# Recognizing a Basic Surface on a Helix-Turn-Helix Protein

A surface rich in lysine and arginine poses a double problem for an antibody. These side chains end in positive charges that are costly to take out of water, yet the charges ride on flexible, largely nonpolar stems. A binder has to accommodate both, along with the polar groups and exposed backbone between them. The target here, a helix-turn-helix protein from Bacillota, presents such a surface across its helices and loops.

Target sequence: MSYIALNTKRLIQSKGLKQKRVAEKAGYNPKKFSDMLNGRKLITADDVLPIAEALEVSANDLLKRPNDIVIKSED

Starting antibody Fv: VH: QVQLVQSGAEVKKPGASVKVSCKAFGYTFTDYDMHWVRQAPGQGLEWVGWINLQVGLTNYAQKFQGRVTMTRDTSISTAYMELSRLRSDDTAVYYCAREDPETGAVDIWGQGTMVTVSS VL: DIQMTQSPSSVSASVGDRVTIACRASESIYDDLNWYQQRPGKAPQLLIYAASKLQSGVPSRFSGSGSGTDFTLTINSLQPEDFATYYCQQDLILALTFGGGTKLEIK

Structure prediction before any mutation:
């Protein structure tokens, strides 16, 4: 999974946002944005700033390595 | 073809816990977020919470914070909602419902699971 | 949280009538408003999304209008299967919130 995709999903969740609205604010069709976050379309360097600006975070917040994923599936 | 199938009705005593399952059919499970919504007898719809099924992130309504846990098992396309320390006013039909990321709308609902809490 | 106020709480009407149901949000939700139909004993079903867009398979006698805080569901030429409870719901932000419902009864 792309670091940018995971960091974006986490920021959407922590800010209580709707993915569709973030997509529109960043200038994306919601279907394209969904495909980007789910790995069906590439996220390129040119995508970082529009996404970061829509989320009101720095580019570094999107690029940083996810430290720890502690969200367990129920078995 | 596209459907959500929930586990059967439950009768519980106050103080117990209940875990409701919701199995998805006919679509890619992790492409759609899942909501849980409840409806007390004769009452309206009340949002319980949300889970991102790909990574397992959650948000819960304030009144359920600390009592509800939402999880999923992606290998069997199944979401779960567990509600603990049940009380009589938790008696309701509990629905799972998927959110379409393209429209933002909740478009497919499970058939509902009646949870009855009585002493 | 965004509160959704729905009116009327119930309405009696006859087959063939036109019915309107109002929904008001406590703050602007732009067009992020959905309408659901719930028949007795059944799960809700999506009718309208984005305030005015008809969900696939929903008859054209249903229509939605409004933006901002004030929204309307209109049912033209009521059919016997339309007697149900209707809910509006905002999906601008979590927590999702619903109107209190409008029960549409046969006169």
């Amino acid at each position: 999974m792309s670091y940018i995709a995971l960091n974006t999903k986490r920021l959407i969740q922590s800010k209580g946002l709707k993915q569709k609205r973030v997509a529109e604010k960043a200038g994306y069709n919601p279907k394209k944005f969904s495909d980007m976050l789910n790995g069906r379309k590439l996220i390129t360097a040119d995508d970082v700033l529009p996404i970061a600006e829509a989320l009101e975070v720095s580019a570094n917040d999107l690029l940083k390595r996810p430290n720890d994923i502690v969200i367990k599936s129920e078995d | 073809q596209v459907q959500l199938v929930q586990s059967g009705a439950e009768v519980k005593k106050p103080g117990a816990s209940v875990k409701v399952s919701c199995k998805a059919f006919g679509y890619t499970f992790t492409d759609y977020d899942m909501h849980w919504v409840r409806q007390a007898p004769g009452q309206g719809l009340e949002w319980v919470g949300w889970i991102n099924l790909q990574v397992g992130l959650t948000n819960y309504a304030q009144k359920f914070q600390g009592r509800v846990t939402m999880t999923r098992d992606t290998s069997i396309s199944t979401a779960y909602m567990e509600l603990s320390r049940l009380r009589s006013d938790d008696t309701a039909v509990y629905y799972c419902a998927r959110e379409d990321p393209e429209t933002g709308a909740v478009d497919i609902w499970g058939q509902g699971t009646m949870v009855t809490v009585s002493s | 949280d965004i509160q959704m106020t729905q009116s009327p709480s119930s309405v009696s009407a006859s087959v063939g009538d036109r019915v309107t149901i109002a929904c008001r949000a406590s703050e602007s939700i732009y067009d992020d408003l959905n309408w659901y139909q719930q028949r007795p004993g059944k799960a809700p079903q999506l009718l309208i999304y984005a305030a005015s867009k008809l969900q696939s398979g929903v008859p054209s006698r249903f229509s939605g209008s409004g933006s901002g805080t004030d929204f309307t569901l209109t049912i033209n030429s009521l059919q016997p299967e339309d007697f149900a409870t209707y809910y509006c719901q905002q999906d601008l932000i979590l927590a999702l919130t619903f109107g209190g419902g409008t029960k549409l009864e046969i006169k």

The structures and binding outcomes described here are computed predictions, not measurements. Binder residues carry H: for the heavy chain or L: for the light chain, target residues have no prefix, and numbering is sequential along each chain. Each trial mutates the best design so far, called the incumbent, and is judged against it.

In the starting model, CDR-H2 covers the helix bearing Lys9, Arg10 and Gln13. CDR-H3 and CDR-L3 converge on the loop residue Lys18, CDR-L1 pairs with Lys20 and Arg21, and CDR-H1 reaches Arg40.

## Around Gln13 and the light-chain margin

Trial 1 changes H:asparagine 59 to isoleucine, and the modelled interface deteriorates sharply. The asparagine, in CDR-H2, only grazes Gln13, while the mutant cannot be placed reliably on the target. An amide may suit the neighbouring glutamine better than a branched hydrocarbon that offers no hydrogen bond.

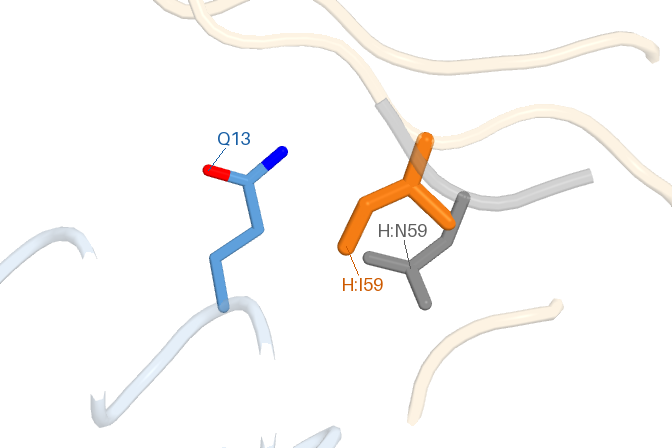
H:asparagine 59 to isoleucine beside Gln13, with the old side chain in gray, the new one in orange and the target residue in blue. Only one of the repeated predictions is pictured each time, with dashes for its possible hydrogen bonds; the text counts only contacts that most of the models share.

In trial 2, H:threonine 58 to serine, the modelled interface deteriorates. This CDR-H2 threonine hydrogen-bonds to Gln13 through its backbone. Serine could make the same bond, yet the variant has no dependable pose, so the contacts do not explain the loss.

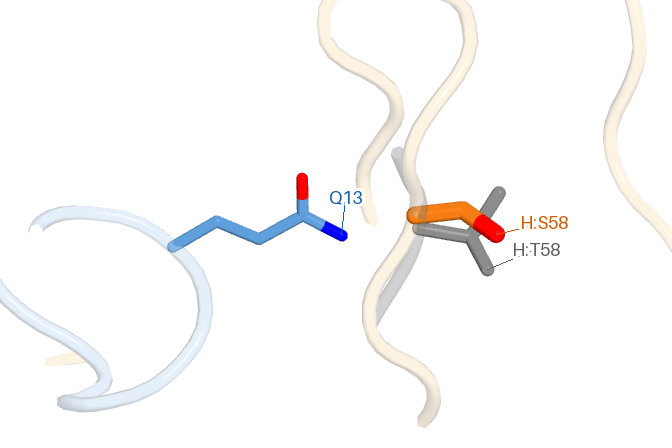
H:threonine 58 to serine, shown with target Gln13.

Trial 3, L:lysine 53 to serine, leaves the modelled interface essentially unchanged. Neither residue makes lasting contact with the target from this CDR-L2 position, so the deleted charge is probably too remote to matter. The mutation is not kept.

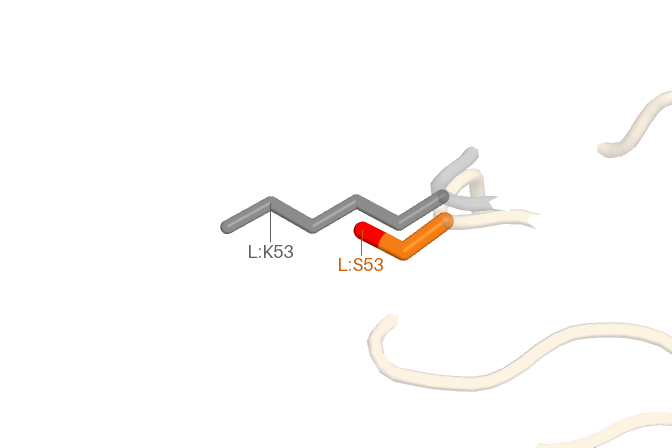
L:lysine 53 to serine, with no target residue near enough to be drawn.

## Beside the Lys18 loop

Trial 4 takes L:leucine 96 to tryptophan, and the modelled interface deteriorates. The CDR-L3 leucine lies just within reach of Lys18, and with tryptophan the binding mode becomes uncertain. The large indole may crowd the place where the two chains meet around that lysine.

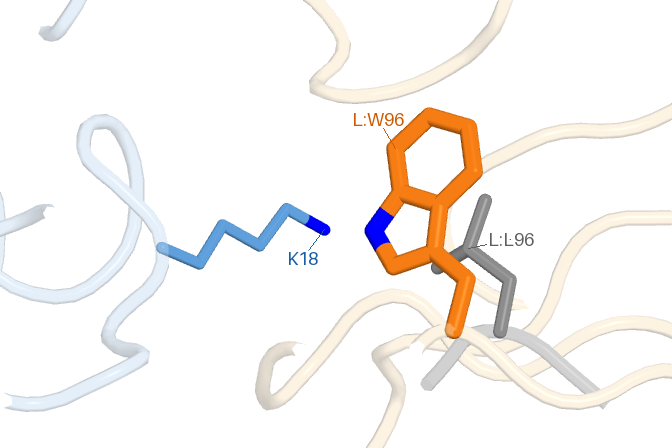
L:leucine 96 to tryptophan, shown with target Lys18.

With H:glycine 104 to glutamine in trial 5, the modelled interface deteriorates as well. The backbone of this CDR-H3 glycine hydrogen-bonds to Lys18, and no trustworthy complex emerges for the mutant. Glycine permits close approach and unusual backbone angles, either of which a side chain might compromise.

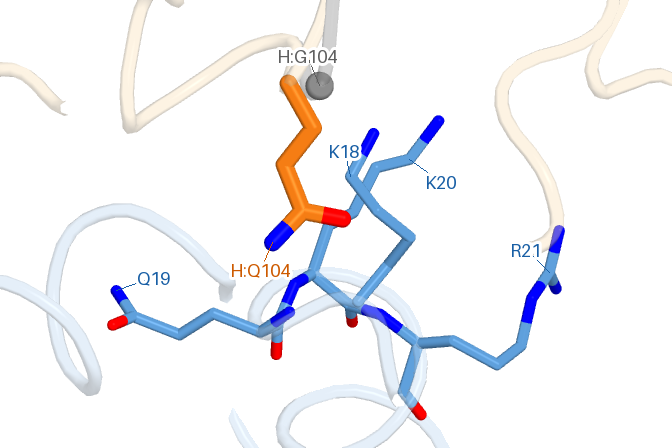
H:glycine 104 to glutamine, with the variant laid onto the earlier design's pose beside target Lys18, Gln19, Lys20 and Arg21.

## The heavy chain at Arg40 and the Lys9 helix

Trial 6 combines H:aspartate 31 to glutamate with H:glutamine 54 to lysine, and the modelled interface deteriorates severely. In the incumbent, H:Asp31 of CDR-H1 forms a salt bridge with Arg40, while H:Gln54 of CDR-H2 rests against Met1 and hydrogen-bonds to Lys9. The double mutant finds no convincing placement. A lysine could be repelled by Lys9, and a longer acid could misalign with Arg40, but the two effects cannot be separated.

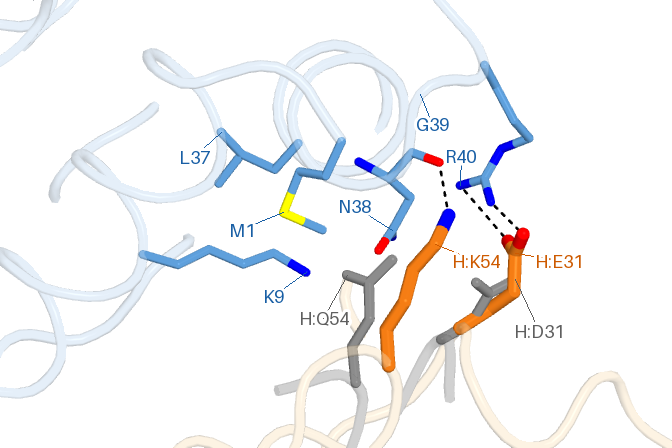
H:glutamine 54 to lysine and H:aspartate 31 to glutamate, with target residues including Met1, Lys9, Asn38 and Arg40.

Trial 7 changes H:leucine 57 to asparagine, and the modelled interface deteriorates sharply. This CDR-H2 leucine lies across Lys9, Arg10 and Gln13, whose methylene groups can form a nonpolar patch on an otherwise polar helix. The mutant's pose is unresolved, plausibly because a small polar amide is a poor cover for that patch.

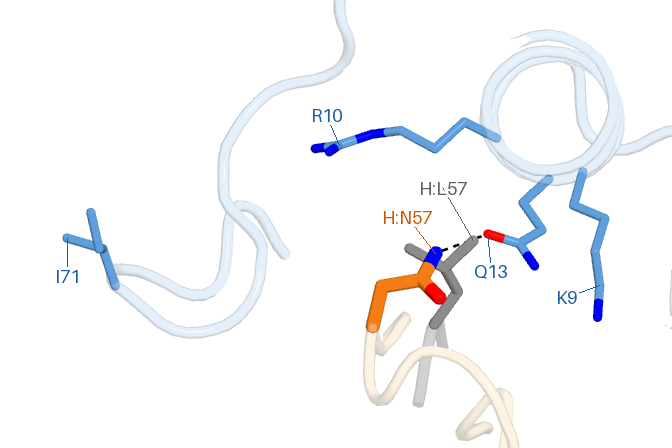
H:leucine 57 to asparagine, with target Lys9, Arg10, Gln13 and Ile71.

In trial 8, H:threonine 58 to glutamine, the modelled interface holds about level, and threonine is retained. The backbone hydrogen bond to Gln13 survives the exchange. A main-chain contact can evidently tolerate a quite different side chain, although the serine result shows that not every replacement will do.

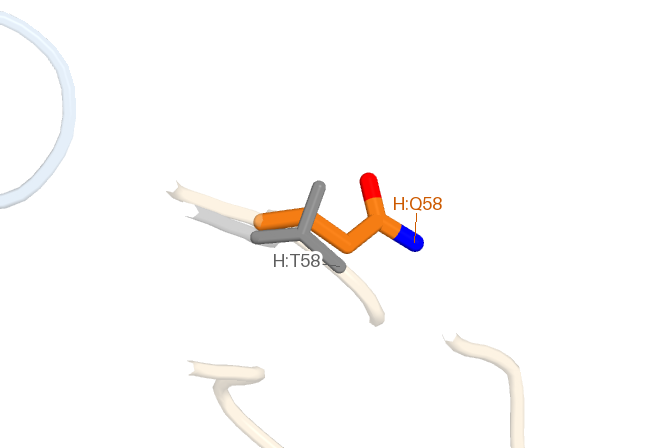
H:threonine 58 to glutamine, with no target residue close enough to appear.

Trial 9 mutates H:leucine 57 to threonine, and the modelled interface deteriorates greatly. The leucine's fit over Lys9, Arg10 and Gln13 gives way to a complex too uncertain to read. Threonine has a methyl group, but like asparagine it is smaller and more polar than leucine, which suggests that nonpolar reach matters here.

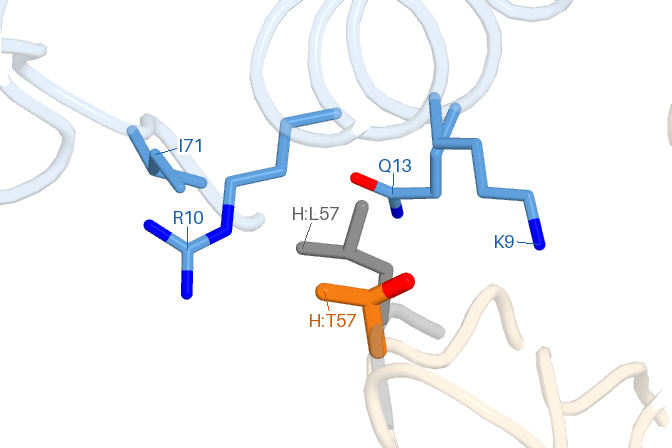
H:leucine 57 to threonine, with target Lys9, Arg10, Gln13 and Ile71.

Trial 10 changes H:asparagine 52 to aspartate, and the modelled interface improves greatly. Where the CDR-H2 asparagine merely brushes Lys9, the aspartate forms a salt bridge with it. Nearby, H:Asn59 gains a hydrogen bond to Gln13, while H:Gln54 loses its contact with Met1. Aspartate has nearly the shape of asparagine, so it probably supplies a complementary charge with little need for rearrangement. This variant becomes the incumbent.

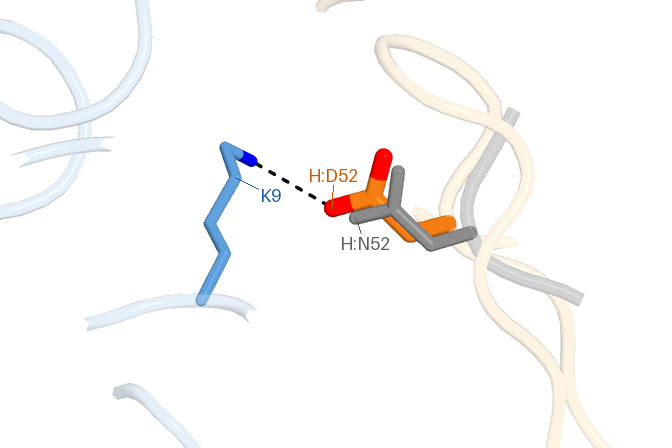
H:asparagine 52 to aspartate, shown with target Lys9.

## Across CDR-H2 and the third loops

Trial 11 pairs H:valine 55 to leucine with L:isoleucine 93 to arginine, and the modelled interface stays much the same. In CDR-H2, the leucine keeps the valine's contacts with Met1 and Lys9 and trades Ile71 for Leu6. In CDR-L3, the arginine only skims Gly16 and Lys18, as the isoleucine does. H:Gln54 gains contact with Met1 and a hydrogen bond to Lys9, but H:Asn59 loses a hydrogen bond to Gln13 and L:Leu94 comes off Lys18. These changes may offset one another, and neither mutation is carried forward.

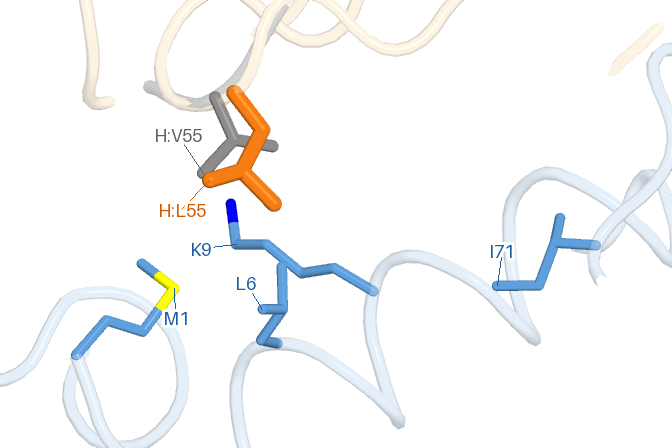
H:valine 55 to leucine, with target Met1, Leu6, Lys9 and Ile71.

In trial 12, H:glutamate 99 to glycine, the modelled interface deteriorates. The CDR-H3 glutamate forms a salt bridge with Lys18, whereas glycine makes no persistent contact. The binder shifts: H:Val55 moves from Lys9 to Leu6, H:Asn59 loses its hydrogen bonding to Gln13, and H:Glu102 approaches the like charge of target Asp35. The bridge therefore seems to help position the whole antibody, although the flexibility of glycine could also contribute to the shift.

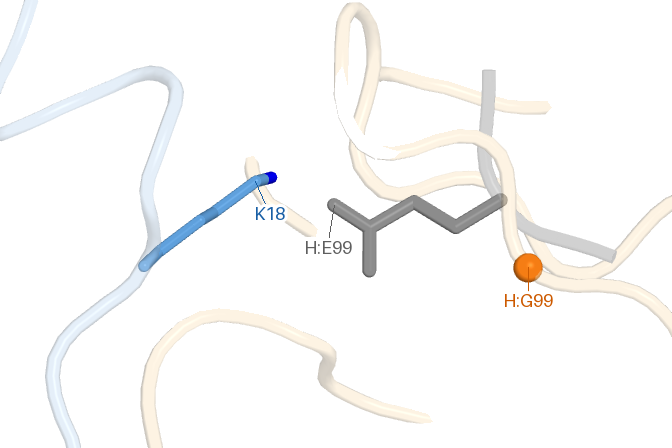
H:glutamate 99 to glycine, shown with target Lys18.

Trial 13 joins H:aspartate 31 to threonine with H:leucine 57 to isoleucine, and the modelled interface deteriorates severely. The first mutation removes the charge that pairs with Arg40, and the second moves the branch point of the side chain covering Lys9, Arg10 and Gln13. No reliable pose results. Either change could be responsible, so this trial does not establish that isoleucine alone is unsuitable.

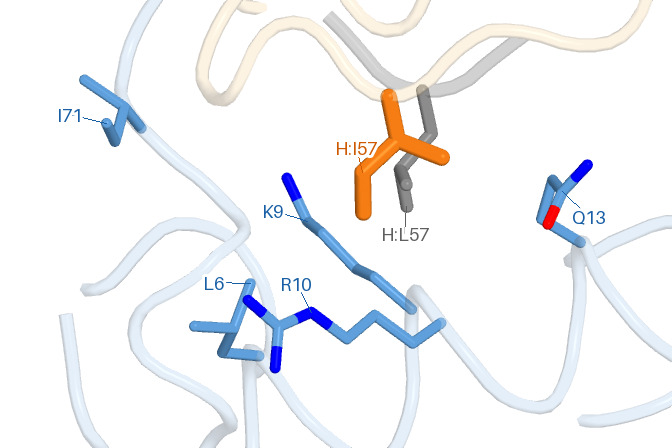
H:leucine 57 to isoleucine, with target Leu6, Lys9, Arg10, Gln13 and Ile71.

When trial 14 combines H:valine 55 to leucine with L:leucine 92 to proline, the modelled interface deteriorates sharply. In the incumbent, the valine touches Met1, Lys9 and Ile71, and L:Leu92 sits at the fringe of Lys18 and Arg21. The mutant's contacts cannot be assigned with confidence. Since H:Leu55 is tolerated in trial 11, albeit with another partner, suspicion falls on the proline, which restricts the backbone and may distort CDR-L3.

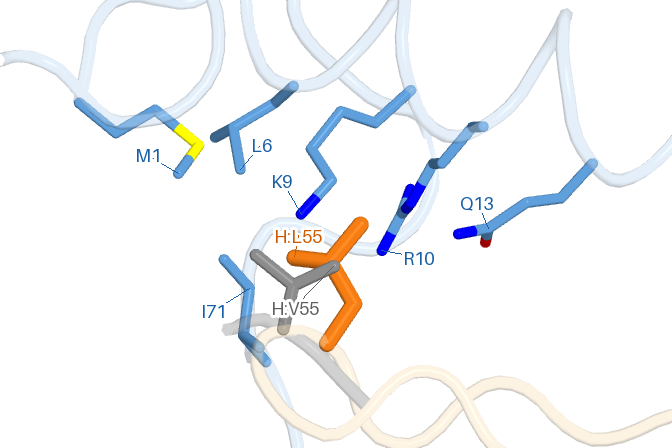
H:valine 55 to leucine, with target Met1, Leu6, Lys9, Arg10, Gln13 and Ile71.

Trial 15 changes H:proline 101 to tryptophan, and the modelled interface deteriorates. The CDR-H3 proline rests on Ser34, and the tryptophan keeps that contact while extending to Pro30 and Lys31. The wider footprint does not account for the result. Proline may stiffen the loop in a way that matters more than the added surface.

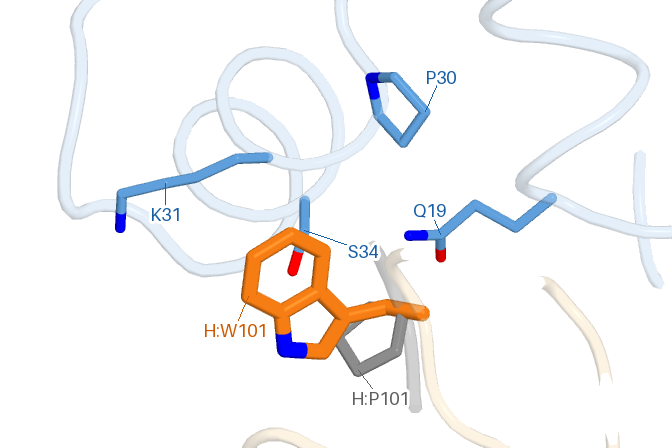
H:proline 101 to tryptophan, with target Gln19, Pro30, Lys31 and Ser34.

## The Gly16 turn and the flanks of the site

In trial 16, L:leucine 94 to aspartate, the modelled interface deteriorates greatly. The CDR-L3 leucine shares a main-chain hydrogen bond with Gly16 and leans against Lys18. Aspartate keeps the bond but settles against Gly16, forming no salt bridge with the lysine. CDR-H3 picks up contacts with Gln19, Pro30 and Ser34, while H:Asn59 loses its hydrogen bonding to Gln13 and H:Gln54 leaves Asn38. A likely cost is a carboxylate partly withdrawn from water without a compensating partner.

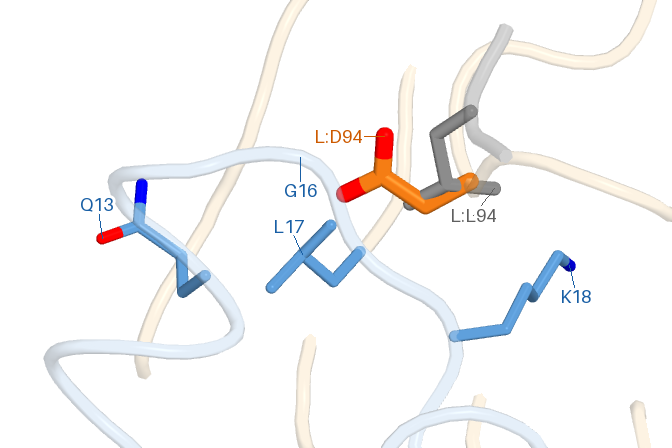
L:leucine 94 to aspartate, with target Gln13, Gly16, Leu17 and Lys18.

In trial 17, L:leucine 94 to isoleucine, the modelled interface improves. The main-chain bond to Gly16 persists, and the side chain now lies against Gly16 and Leu17 instead of Lys18. H:Glu99 gains close contact with Lys18, as does H:Gln54 with Lys9. Together with the aspartate result, this suggests a nonpolar site whose contour suits a side chain branched close to the backbone. L:Ile94 joins H:Asp52 in the incumbent.

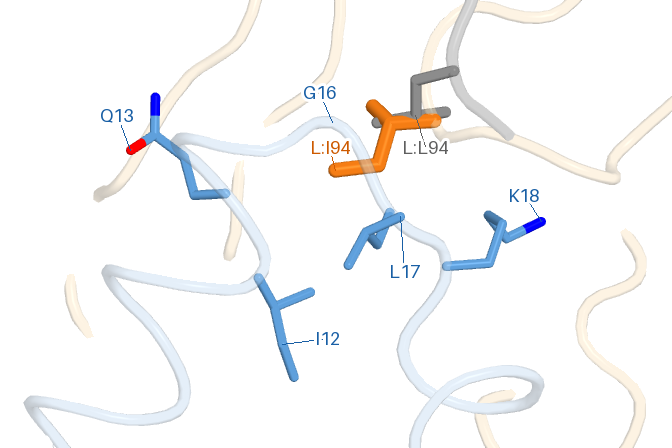
L:leucine 94 to isoleucine, with target Ile12, Gln13, Gly16, Leu17 and Lys18.

Trial 18 combines H:glutamine 54 to asparagine with L:tyrosine 30 to glutamate, and the modelled interface improves. In the incumbent's model the glutamine lies against Met1 and Lys9, whereas the shorter asparagine meets Asn38. In CDR-L1, the tyrosine's glancing contact with Arg21 becomes a glutamate salt bridge, and L:Leu92 also closes against that arginine. In exchange, L:Asp31 gives up its bridge to Arg21, L:Ile94 leaves Leu17, and H:Glu99 fits less snugly against Lys18 while remaining paired with it. The glutamate may be a better placed partner for Arg21, but neither mutation can be credited alone. Both are kept.

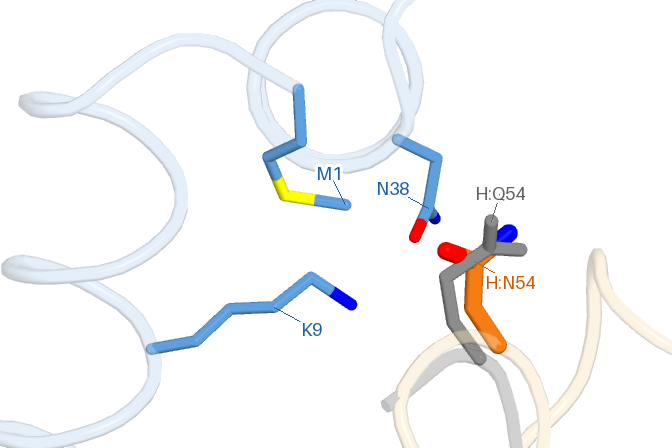
H:glutamine 54 to asparagine, with target Met1, Lys9 and Asn38.

## The interface as a whole

The best design is the product of trial 18. It carries H:asparagine 52 to aspartate, H:glutamine 54 to asparagine, L:tyrosine 30 to glutamate and L:leucine 94 to isoleucine. Its modelled interface is greatly improved over the start and is predicted with confidence.

Final design: VH: QVQLVQSGAEVKKPGASVKVSCKAFGYTFTDYDMHWVRQAPGQGLEWVGWIDLNVGLTNYAQKFQGRVTMTRDTSISTAYMELSRLRSDDTAVYYCAREDPETGAVDIWGQGTMVTVSS VL: DIQMTQSPSSVSASVGDRVTIACRASESIEDDLNWYQQRPGKAPQLLIYAASKLQSGVPSRFSGSGSGTDFTLTINSLQPEDFATYYCQQDLIIALTFGGGTKLEIK

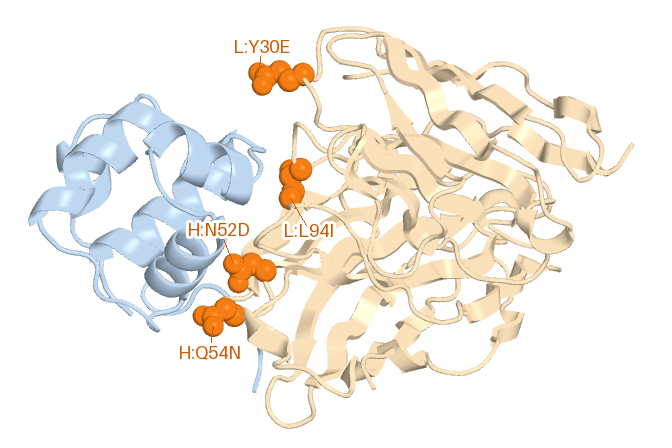
The whole final complex, with the target in pale blue, the binder in pale orange and the side chains that differ from the start as orange spheres.

The predictions favor carboxylates placed where they can pair with particular basic residues. The clearest evidence is for H:Asp52 with Lys9 and H:Glu99 with Lys18, each isolated by a single mutation. The final model also pairs L:Asp91 with Lys18, L:Asp32 with Lys20 and Arg21, L:Glu30 with Arg21, and H:Asp31 with Arg40, though their separate contributions are untested.

Between the charges, the predictions favor aliphatic side chains of suitable shape: leucine at H:57 across the Lys9 helix, and isoleucine at L:94 against Gly16. Gln13 is met by the ring of H:Trp50, the amide of H:Asn59 and the backbone of H:58, where threonine or glutamine serves but serine falls short. In CDR-H3, H:Pro101 and H:Gly104 are preferred to the larger residues tried, perhaps because they preserve the loop's shape.

The models disfavor small polar residues at H:57, isoleucine at H:59, loss of the acid at H:99 and tryptophan at L:96. Lysine at H:54, proline at L:92, isoleucine at H:57 and replacements for H:Asp31 are suspect, but only on the evidence of paired mutations. Negative charge without a partner, as at L:94, is also best avoided: even on this basic surface, an added acid is expected to help binding where it can reach a positive group without displacing useful nonpolar contact.